# Tuning a helical minibinder against a Geobacter sensor kinase

The target was a sensor histidine kinase from Geobacter, a member of the protein family that bacteria use to relay signals about their surroundings. The binding site was a long, mostly helical surface, with hydrophobic side chains along its middle and charged ones around the edges.

Target sequence: MTTTDPEEARLTAERDAAVADLAAFSSAISHDLRGPLRTISVAVQILASEHAAGFDDEARTLLSIVENNAGRMGGLIDDIVAFSRVSRQRLQKLRIDMNEMAEAVIAGITSPTEGRRVSFAVDPLPPAAGDPELVRQLLAQLISNAVKFTRPRDEAVIQVGVHGDGTYFVRDNGVGFDMAHTGQLFGLFHRLHHKDEFEGNGVGLALVKRIAEKHGGRVWAEGVPGEGATFYFTL

The binder was a 77-residue miniprotein with two helices, the second of which lay along the site.

Starting binder sequence: MSEEEAAEAEHREHLRRLEEFRQEHLAKAGDDPEVRRDINAILAQFTKYADAYFDFQKQLLAVRRARRRRERRRRRR

Predicted structure:
């Protein structure tokens, strides 16, 4: 137990305040932008459902452009809010029953699996030390991605497990990916990556990476196009 | 200034302001790697938003250009 030098304590408090101020500002701006975008999305939905029969091809193209971009921008606003929340949270590391948590996350995903054959297998998992809410978000993102990327399969197979070294993983038999694109999967900053429209997955994998890093762990992935992917994490 | 040039200028200004905000908060953070990562992660999302808005503007401008080309062809007929 080390007592903190008063000067060091003050500098640490100033640094924490800088993040908290930025995160609070970001969250407030994002909240203010959600309303107008939601209103635009509703109007577009009404036009598409009730009036589109009379539209020519140009009008349908414009409607699609607005709908897609309102959705994309709304997702990016949600991403800002999610990162702001993670950045403001002080970790409360508790003992987590990882089996119980994985099962609870899987139970909450039933809606996206309606009409599909999706098999979940949860291996025995050791407990983890971590912030329960953040680790739940990490699992939810990885499992939700597995459900999404297995959509083309007649039967999706998703496994949550652990290797002998204590590394957890989520494995799927979905579309997979080219390993040359691993860095793009977890994209952190715009200026560090090509301007590529990645398949509308929002903040999911970048948030997973940030959560793992806040716990002192890491995340990575292995995949083969057409065969599936495995996402690994430590806490 | 053309609509295209105006959109490009607006996008450059958004990126410039975001970089200014990033540097301001990094200066407050000093050399703490966790705090710097959090600041950069938040600002990266705003940058993605600015880029998405610019992309949206470009898509709308492309539709306007296609309309003007069709109108010219009809008048020449």
């Amino acid at each position: 137990m080390t007592t903190t030098d008063p000067e060091e304590a003050r500098l640490t408090a100033e640094r924490d305040a800088a993040v908290a101020d930025l995160a609070a500002f970001s969250s407030a701006i994002s909240h203010d932008l959600r309303g107008p975008l939601r209103t635009i999305s509703v109007a577009v939905q009404i036009l598409a459902s009730e009036h589109a029969a009379g539209f020519d091809d140009e009008a349908r193209t414009l409607l699609s452009i607005v709908e897609n971009n309102a959705g994309r921008m709304g997702g990016l606003i949600d991403d800002i809010v999610a990162f702001s929340r993670v950045s403001r949270q002080r970790l409360q590391k508790l003992r987590i029953d990882m089996n119980e948590m994985a099962e609870a996350v899987i139970a909450g995903i039933t809606s996206p699996t309606e009409g599909r054959r999706v098999s979940f297998a949860v291996d025995p998992l050791p407990p983890a030390a971590g912030d329960p809410e953040l680790v739940r978000q990490l699992l939810a993102q990885l499992i939700s991605n597995a459900v999404k990327f297995t959509r083309p399969r007649d039967e999706a197979v998703i496994q949550v497990g652990v290797h002998g070294d204590g590394t957890y993983f989520v494995r799927d038999n979905g579309v997979g990916f080219d390993m040359a694109h691993t860095g793009q999967l977890f994209g952190l900053f715009h200026r560090l990556h090509h301007k590529d429209e990645f398949e509308g997955n929002g903040v999911g994998l970048a948030l997973v990476k940030r959560i793992a890093e806040k716990h002192g762990g890491r995340v990575w992935a292995e995949g083969v196009p057409g065969e599936g992917a495995t996402f690994y994490f430590t806490l | 200034m053309s609509e295209e040039e105006a959109a490009e200028a607006e996008h450059r200004e958004h990126l410039r302001r975001l970089e200014e905000f990033r540097q301001e908060h990094l200066a407050k953070a000093g050399d703490d790697p966790e705090v710097r990562r959090d600041i950069n992660a938040i600002l990266a999302q705003f940058t993605k938003y600015a880029d998405a808005y610019f992309d949206f503007q470009k898509q709308l401008l492309a539709v306007r250009r296609a309309r003007r080309r069709r109108e010219r062809r009809r008048r020449r007929r």

In each round, a script made one replacement in the top design so far, called the running best. All structures and binding effects described here were computed, and none was measured experimentally.

## Round 1: Ile39 to Val

Binder Ile39, early in the second helix, rested against target Val19 and Leu22. Replacing it with Val left predicted affinity about the same, so the starting design remained the running best. Valine, one carbon smaller, kept Leu22 but no longer reached Val19, which suggested that the Val19 contact contributed little.

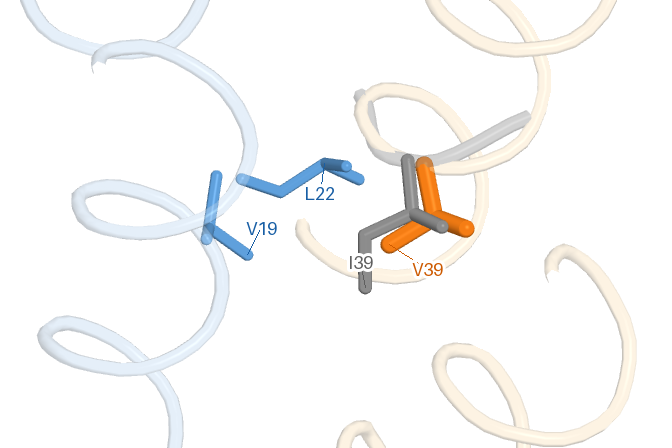
Binder Ile39 (gray) to Val (orange), with target Val19 and Leu22 in blue. Dashes in these pictures mark polar contacts in a single prediction; the text follows the consensus of the predictions, so the two can differ.

## Round 2: Arg22 to Ala

Arg22, in the binder's first helix, had no consistent partner on the target. With Ala in its place, predicted affinity fell, and Arg was retained.

Alanine made no steady contact either. Elsewhere, binder Tyr49 picked up target Leu33, while binder Asp38 lost its salt bridge to target Lys214. The cost may have been indirect, perhaps through the seating of the helices, but the contacts at position 22 did not explain it.

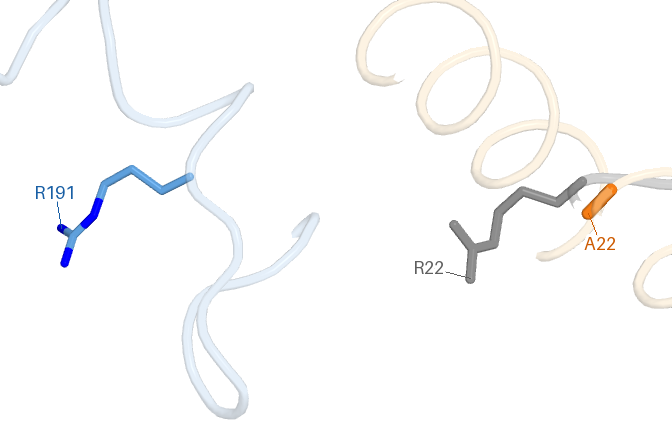
Binder Arg22 to Ala, shown with target Arg191.

## Round 3: Val63 to Pro

Toward the far end of the second helix, binder Val63 lay against target Glu58 and Leu62. Changing it to Pro lowered predicted affinity, and the replacement was dropped.

Proline held on to Leu62 but lost Glu58, and binder Tyr49 again gained target Leu33. Proline lacks the backbone NH needed for helical hydrogen bonding, so a disturbed helix was a likely part of the penalty.

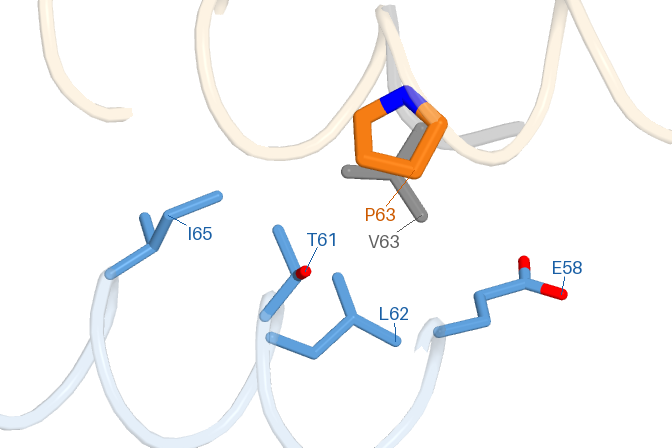
Binder Val63 to Pro, with target Glu58, Thr61, Leu62 and Ile65.

## Round 4: Asn40 to Asp

Binder Asn40, in the second helix, only grazed Phe189 on a target loop. Asp, similar in shape but negatively charged, made no appreciable difference to predicted affinity and was not adopted. It had no lasting contact with the target, so the new charge probably had little to act on.

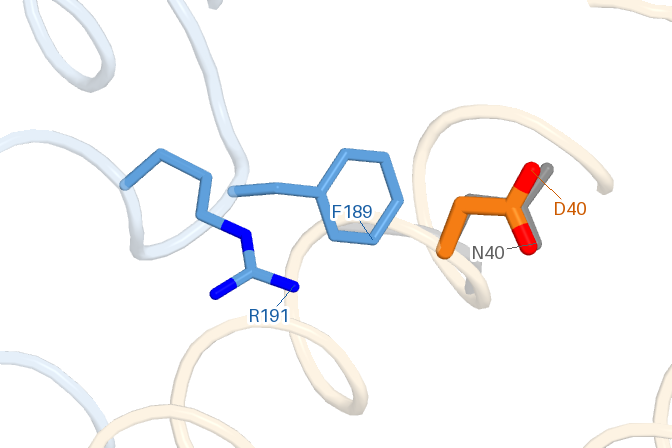
Binder Asn40 to Asp, with target Phe189 and Arg191.

## Round 5: Phe21 to His

Phe21 sat in the binder's first helix without engaging the target in any regular way. When it became His, predicted affinity rose, and this design became the running best.

The smaller, more polar ring settled against target Phe25. One turn along, binder His25 also gained contact with Phe25 and with target Asp21, to which it formed a hydrogen bond. In exchange, binder Lys28 lost target Ala18, binder Val35 lost target Val19, and binder Asp38 lost its bridge to target Lys214. The benefit seemed to come from a better seating of the first helix as well as from the new ring contact.

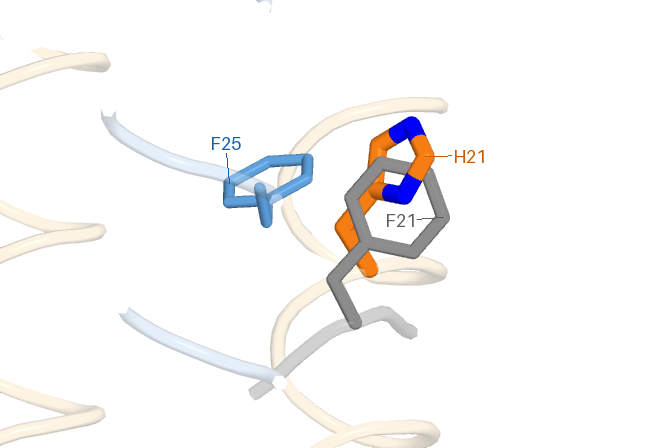
Binder Phe21 to His, with target Phe25.

## Round 6: Asp55 to Leu

Midway along the second helix, binder Asp55 formed a salt bridge with target Arg72. Predicted affinity fell sharply on replacement with Leu, so Asp stayed.

The variant could not be placed reliably on the target, leaving its contacts unknown. Leucine cannot pair with arginine's positive charge, and the simplest inference was that this salt bridge helped anchor the helix.

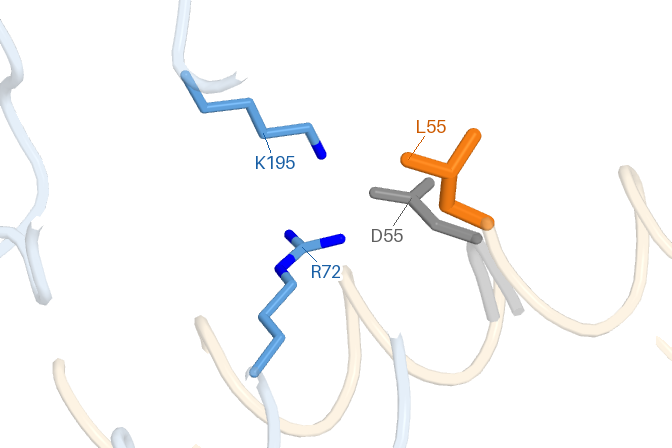
Binder Asp55 to Leu, overlaid on the earlier design's pose, with target Arg72 and Lys195.

## Round 7: Tyr49 to Phe

In the running best, Tyr49 of the binder's second helix occupied a hydrophobic patch made of target Leu33, Leu37, Met73, Leu76 and Ile77. Phe removed its hydroxyl group. Predicted affinity held steady, and Tyr was kept. The new ring touched the same residues, suggesting that the hydroxyl neither helped nor hindered much.

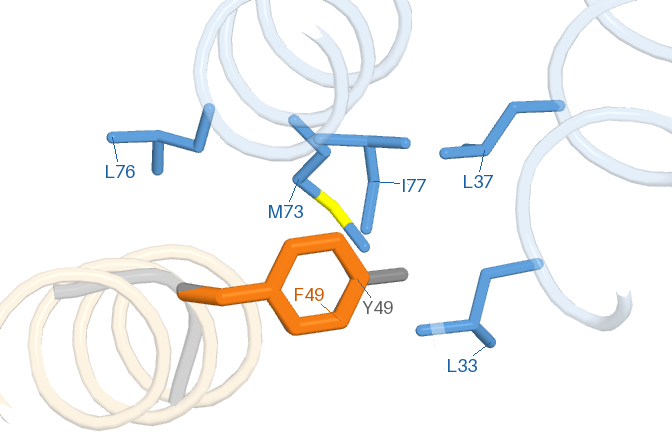
Binder Tyr49 to Phe, with target Leu33, Leu37, Met73, Leu76 and Ile77.

## Round 8: Ala41 to Ile

Binder Ala41, in the second helix, presented its methyl group to target Phe83 and the loop residue Leu188. Ile at this position raised predicted affinity and joined His21 in the running best.

Isoleucine kept those neighbors and extended to target Val203, although binder Ile42 lost touch with target Ser84. The larger side chain probably filled hydrophobic space that alanine had left open, shielding more nonpolar surface from water.

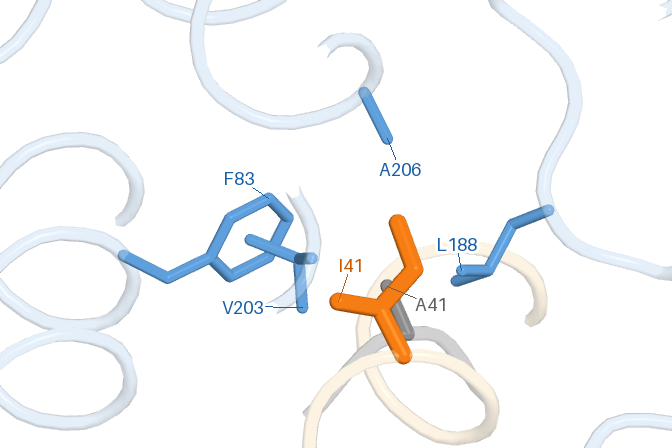
Binder Ala41 to Ile, with target Phe83, Leu188, Val203 and Ala206.

## Round 9: Tyr49 to Phe

With Ile41 in place, binder Tyr49 still sat among target Leu33, Leu37, Met73, Leu76 and Ile77, and Phe was tried again. Predicted affinity was essentially unchanged, and the running best stood. Phenylalanine once more reproduced tyrosine's contacts, so the added bulk two turns away had apparently not altered this patch's preferences.

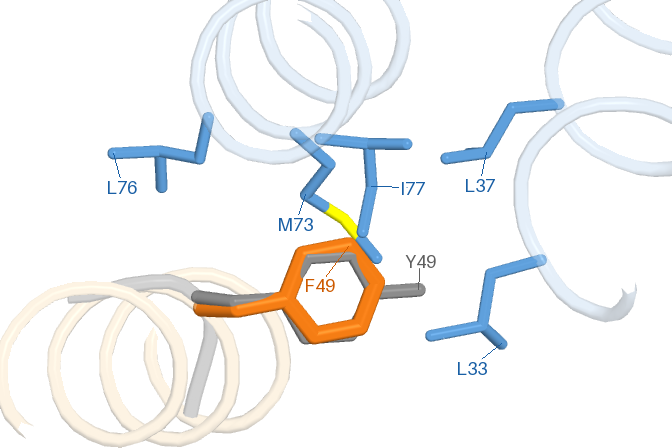
Binder Tyr49 to Phe, shown among target Leu33, Leu37, Met73, Leu76 and Ile77.

## Round 10: Ala52 to Val

Binder Ala52, in the middle of the second helix, touched target Arg72. Enlarging it to Val produced no clear shift in predicted affinity, and Ala remained.

Valine added target Met73 and Leu76 to the Arg72 contact, and binder Arg67 came to rest against target Glu58. Valine is less comfortable in a helix than alanine, which may have offset the extra packing. More contacts alone did not make a better design.

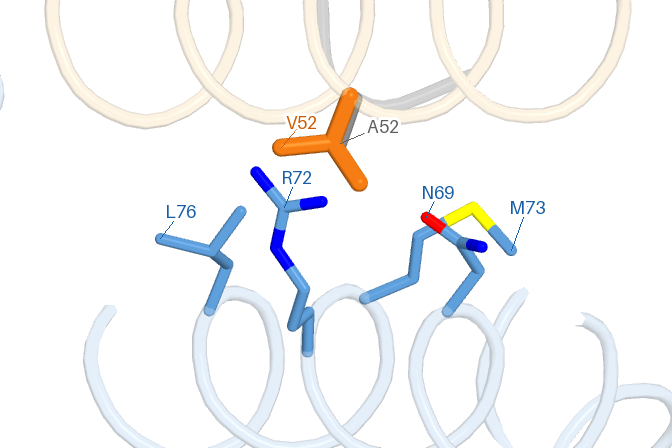
Binder Ala52 to Val, with target Asn69, Arg72, Met73 and Leu76.

## Round 11: Ile39 to Val

By this point, binder Ile39 touched only Leu22 on the target. Val was tested in this new setting, and predicted affinity stayed level, leaving Ile in place. The shorter side chain still reached Leu22, which seemed to be all the packing this position had to supply.

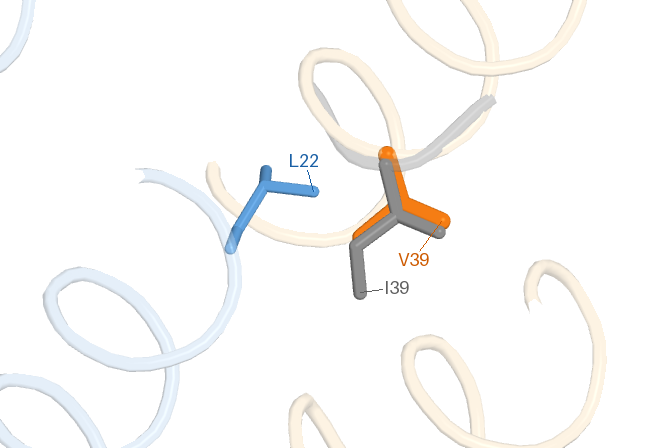
Binder Ile39 to Val, with target Leu22.

## Round 12: Gln59 to Glu

Gln59, in the binder's second helix, leaned on target Ile65 and formed a hydrogen bond with target Asn69. Glu gave about the same predicted affinity and was not carried forward.

Both interactions survived. Glutamate has nearly the shape of glutamine and can accept a hydrogen bond from an asparagine amide, which probably explained why the added charge was tolerated.

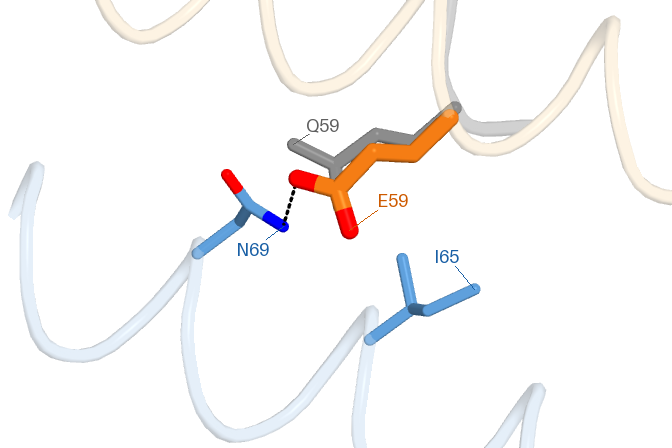
Binder Gln59 to Glu, with target Ile65 and Asn69.

## Round 13: Thr47 to Ala

Binder Thr47 lay in the second helix but made no sustained contact with the target. Trimming it to Ala neither raised nor lowered predicted affinity noticeably, so Thr stayed. Alanine also found no partner, consistent with a position outside the working face of the helix.

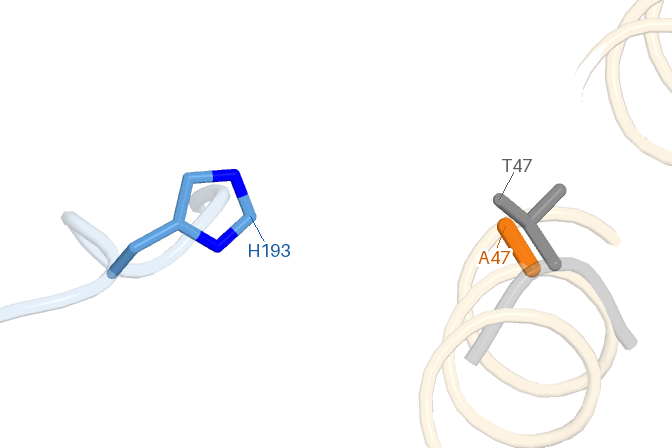
Binder Thr47 to Ala, shown with target His193.

## Round 14: Gln59 to Phe

Binder Gln59, still touching target Ile65 and hydrogen bonded to Asn69, was next replaced with Phe. The result was a large fall in predicted affinity, and the running best kept Gln.

The ring lay against target Leu62 and Ile65, but the hydrogen bond was gone. Binder Phe56 also lost target Ile65, while binder Phe46 gained target Leu33. Since Glu had preserved the bond at no cost, the likely problems were the loss of a polar partner for Asn69 and a bulky ring competing with Phe56.

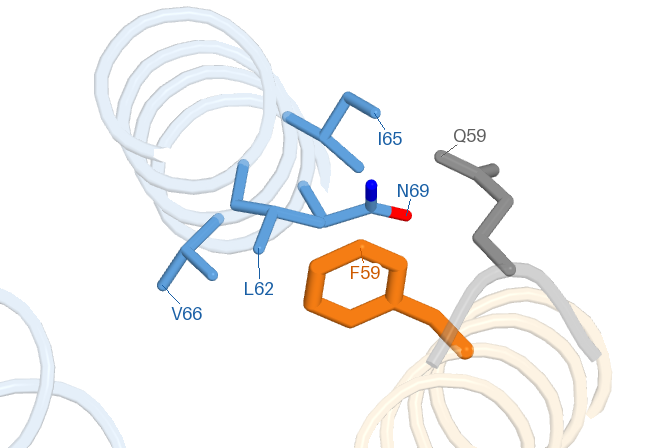
Binder Gln59 to Phe, with target Leu62, Ile65, Val66 and Asn69.

## Round 15: Ile39 to Phe

Binder Ile39, resting on target Leu22, was exchanged for the aromatic Phe. Predicted affinity fell steeply, and the variant was discarded.

Phenylalanine still touched Leu22, but binder His25 lost its packing against target Asp21, and binder Asp38 lost a hydrogen bond to target Ser87. Given that Val had been tolerated, the ring was probably too large for this space and nudged neighboring parts of the interface apart.

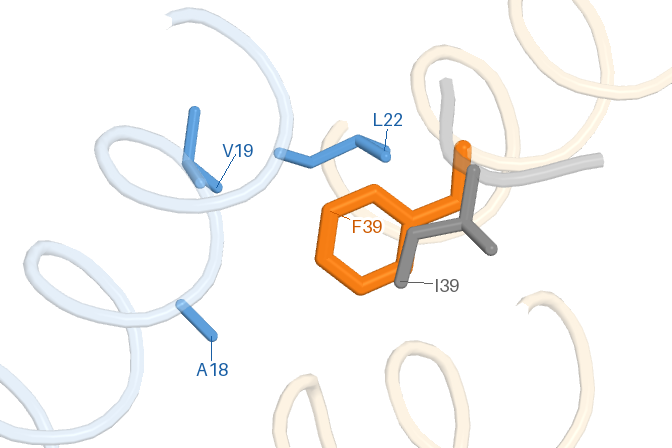
Binder Ile39 to Phe, with target Ala18, Val19 and Leu22.

## Round 16: Tyr49 to Ile

The ring of binder Tyr49 spanned target Leu33, Leu37, Met73, Leu76 and Ile77. With the shorter, branched Ile there, predicted affinity came out much the same, and Tyr was retained.

Isoleucine reached only Leu76 and Ile77, while binder Gln45 gained a hydrogen bond to the backbone of target Leu76. That bond may have compensated, or the lost contacts may have mattered little. Either way, an aromatic ring did not appear essential.

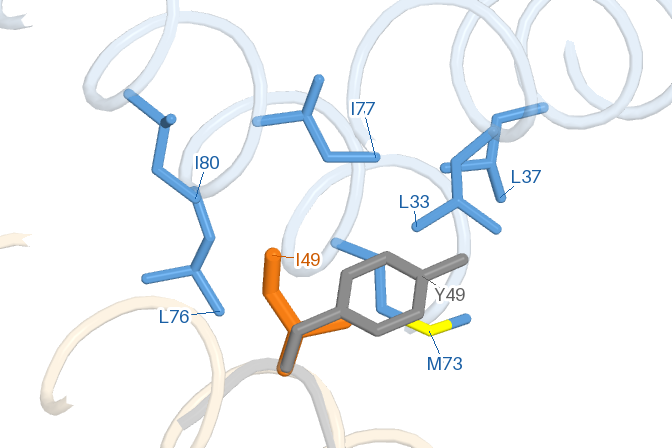
Binder Tyr49 to Ile, with target Leu33, Leu37, Met73, Leu76, Ile77 and Ile80.

## Round 17: Arg70 to Lys

Near the end of the second helix, binder Arg70 made a salt bridge with target Glu58. Switching to Lys, also positive, had no evident effect on predicted affinity, so Arg stayed.

Lysine did not maintain the bridge, and binder Ile41 lost contact with target Leu188. This peripheral charge pair was probably dispensable, perhaps because binder Arg67 also paired with Glu58.

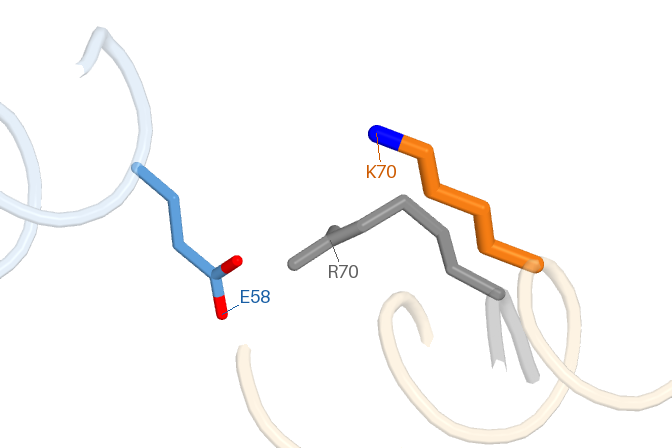
Binder Arg70 to Lys, with target Glu58.

## Round 18: Gln45 to Met

Binder Gln45, one turn from Ile41 in the second helix, touched target Ile80, Gly202 and Val203. On replacement with Met, predicted affinity rose, giving a new running best.

Methionine kept Ile80 and Val203, gave up Gly202, and added target Phe83, Leu188 and Phe189. Its flexible, nonpolar chain likely suited this hydrophobic pocket better than an amide, which is costly to bury without hydrogen bonds. Binder Asp38 and Ile42 also gained packing against target Ser87 and Ser84, respectively. The improvement came even though binder Arg67 lost its bridge to target Glu58 and binder Lys48 approached the similarly charged target Arg72.

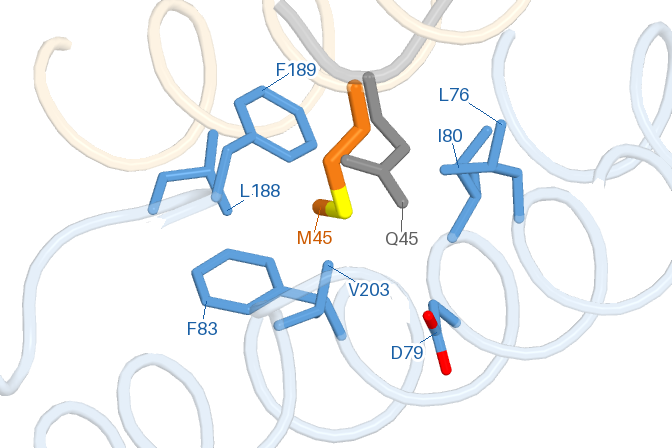
Binder Gln45 to Met, with target residues including Ile80, Phe83, Leu188, Phe189 and Val203.

## The final design

The overall best carried Phe21 to His, Ala41 to Ile and Gln45 to Met. Its predicted affinity was far above that of the starting design, and its interface was modelled with confidence.

Final binder sequence: MSEEEAAEAEHREHLRRLEEHRQEHLAKAGDDPEVRRDINIILAMFTKYADAYFDFQKQLLAVRRARRRRERRRRRR

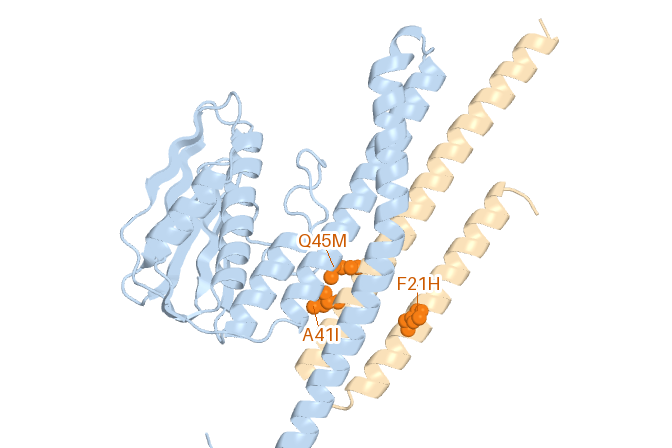
The final complex, with the target in pale blue, the binder in pale orange and the replaced side chains as orange spheres.

## What this target wants from a binder

The predictions favored a long helix with a well-fitted hydrophobic face. Ile at binder position 41 and Met at 45 suited the pocket around target Phe83, Leu188 and Val203. Binder Ile42, Phe46 and Phe56 extended that face, though they were never varied. Position 49 accepted Tyr, Phe or Ile, whereas position 39 called for a compact side chain such as Ile or Val. On the first helix, His was preferred over Phe at position 21, beside target Phe25.

Polar partners appeared to matter at particular spots: an acidic residue at binder position 55 for target Arg72, and a hydrogen-bonding Gln or Glu at 59 for target Asn69. The outlying salt bridge from binder position 70 mattered less, and positions 40 and 47 tolerated the modest changes tried.

The predictions argued against Phe at binder positions 39 or 59, Leu in place of Asp55, and Pro within the helix at 63. They also favored keeping binder Arg22 over Ala, a reminder that a residue with no steady partner on the target is not always free to change.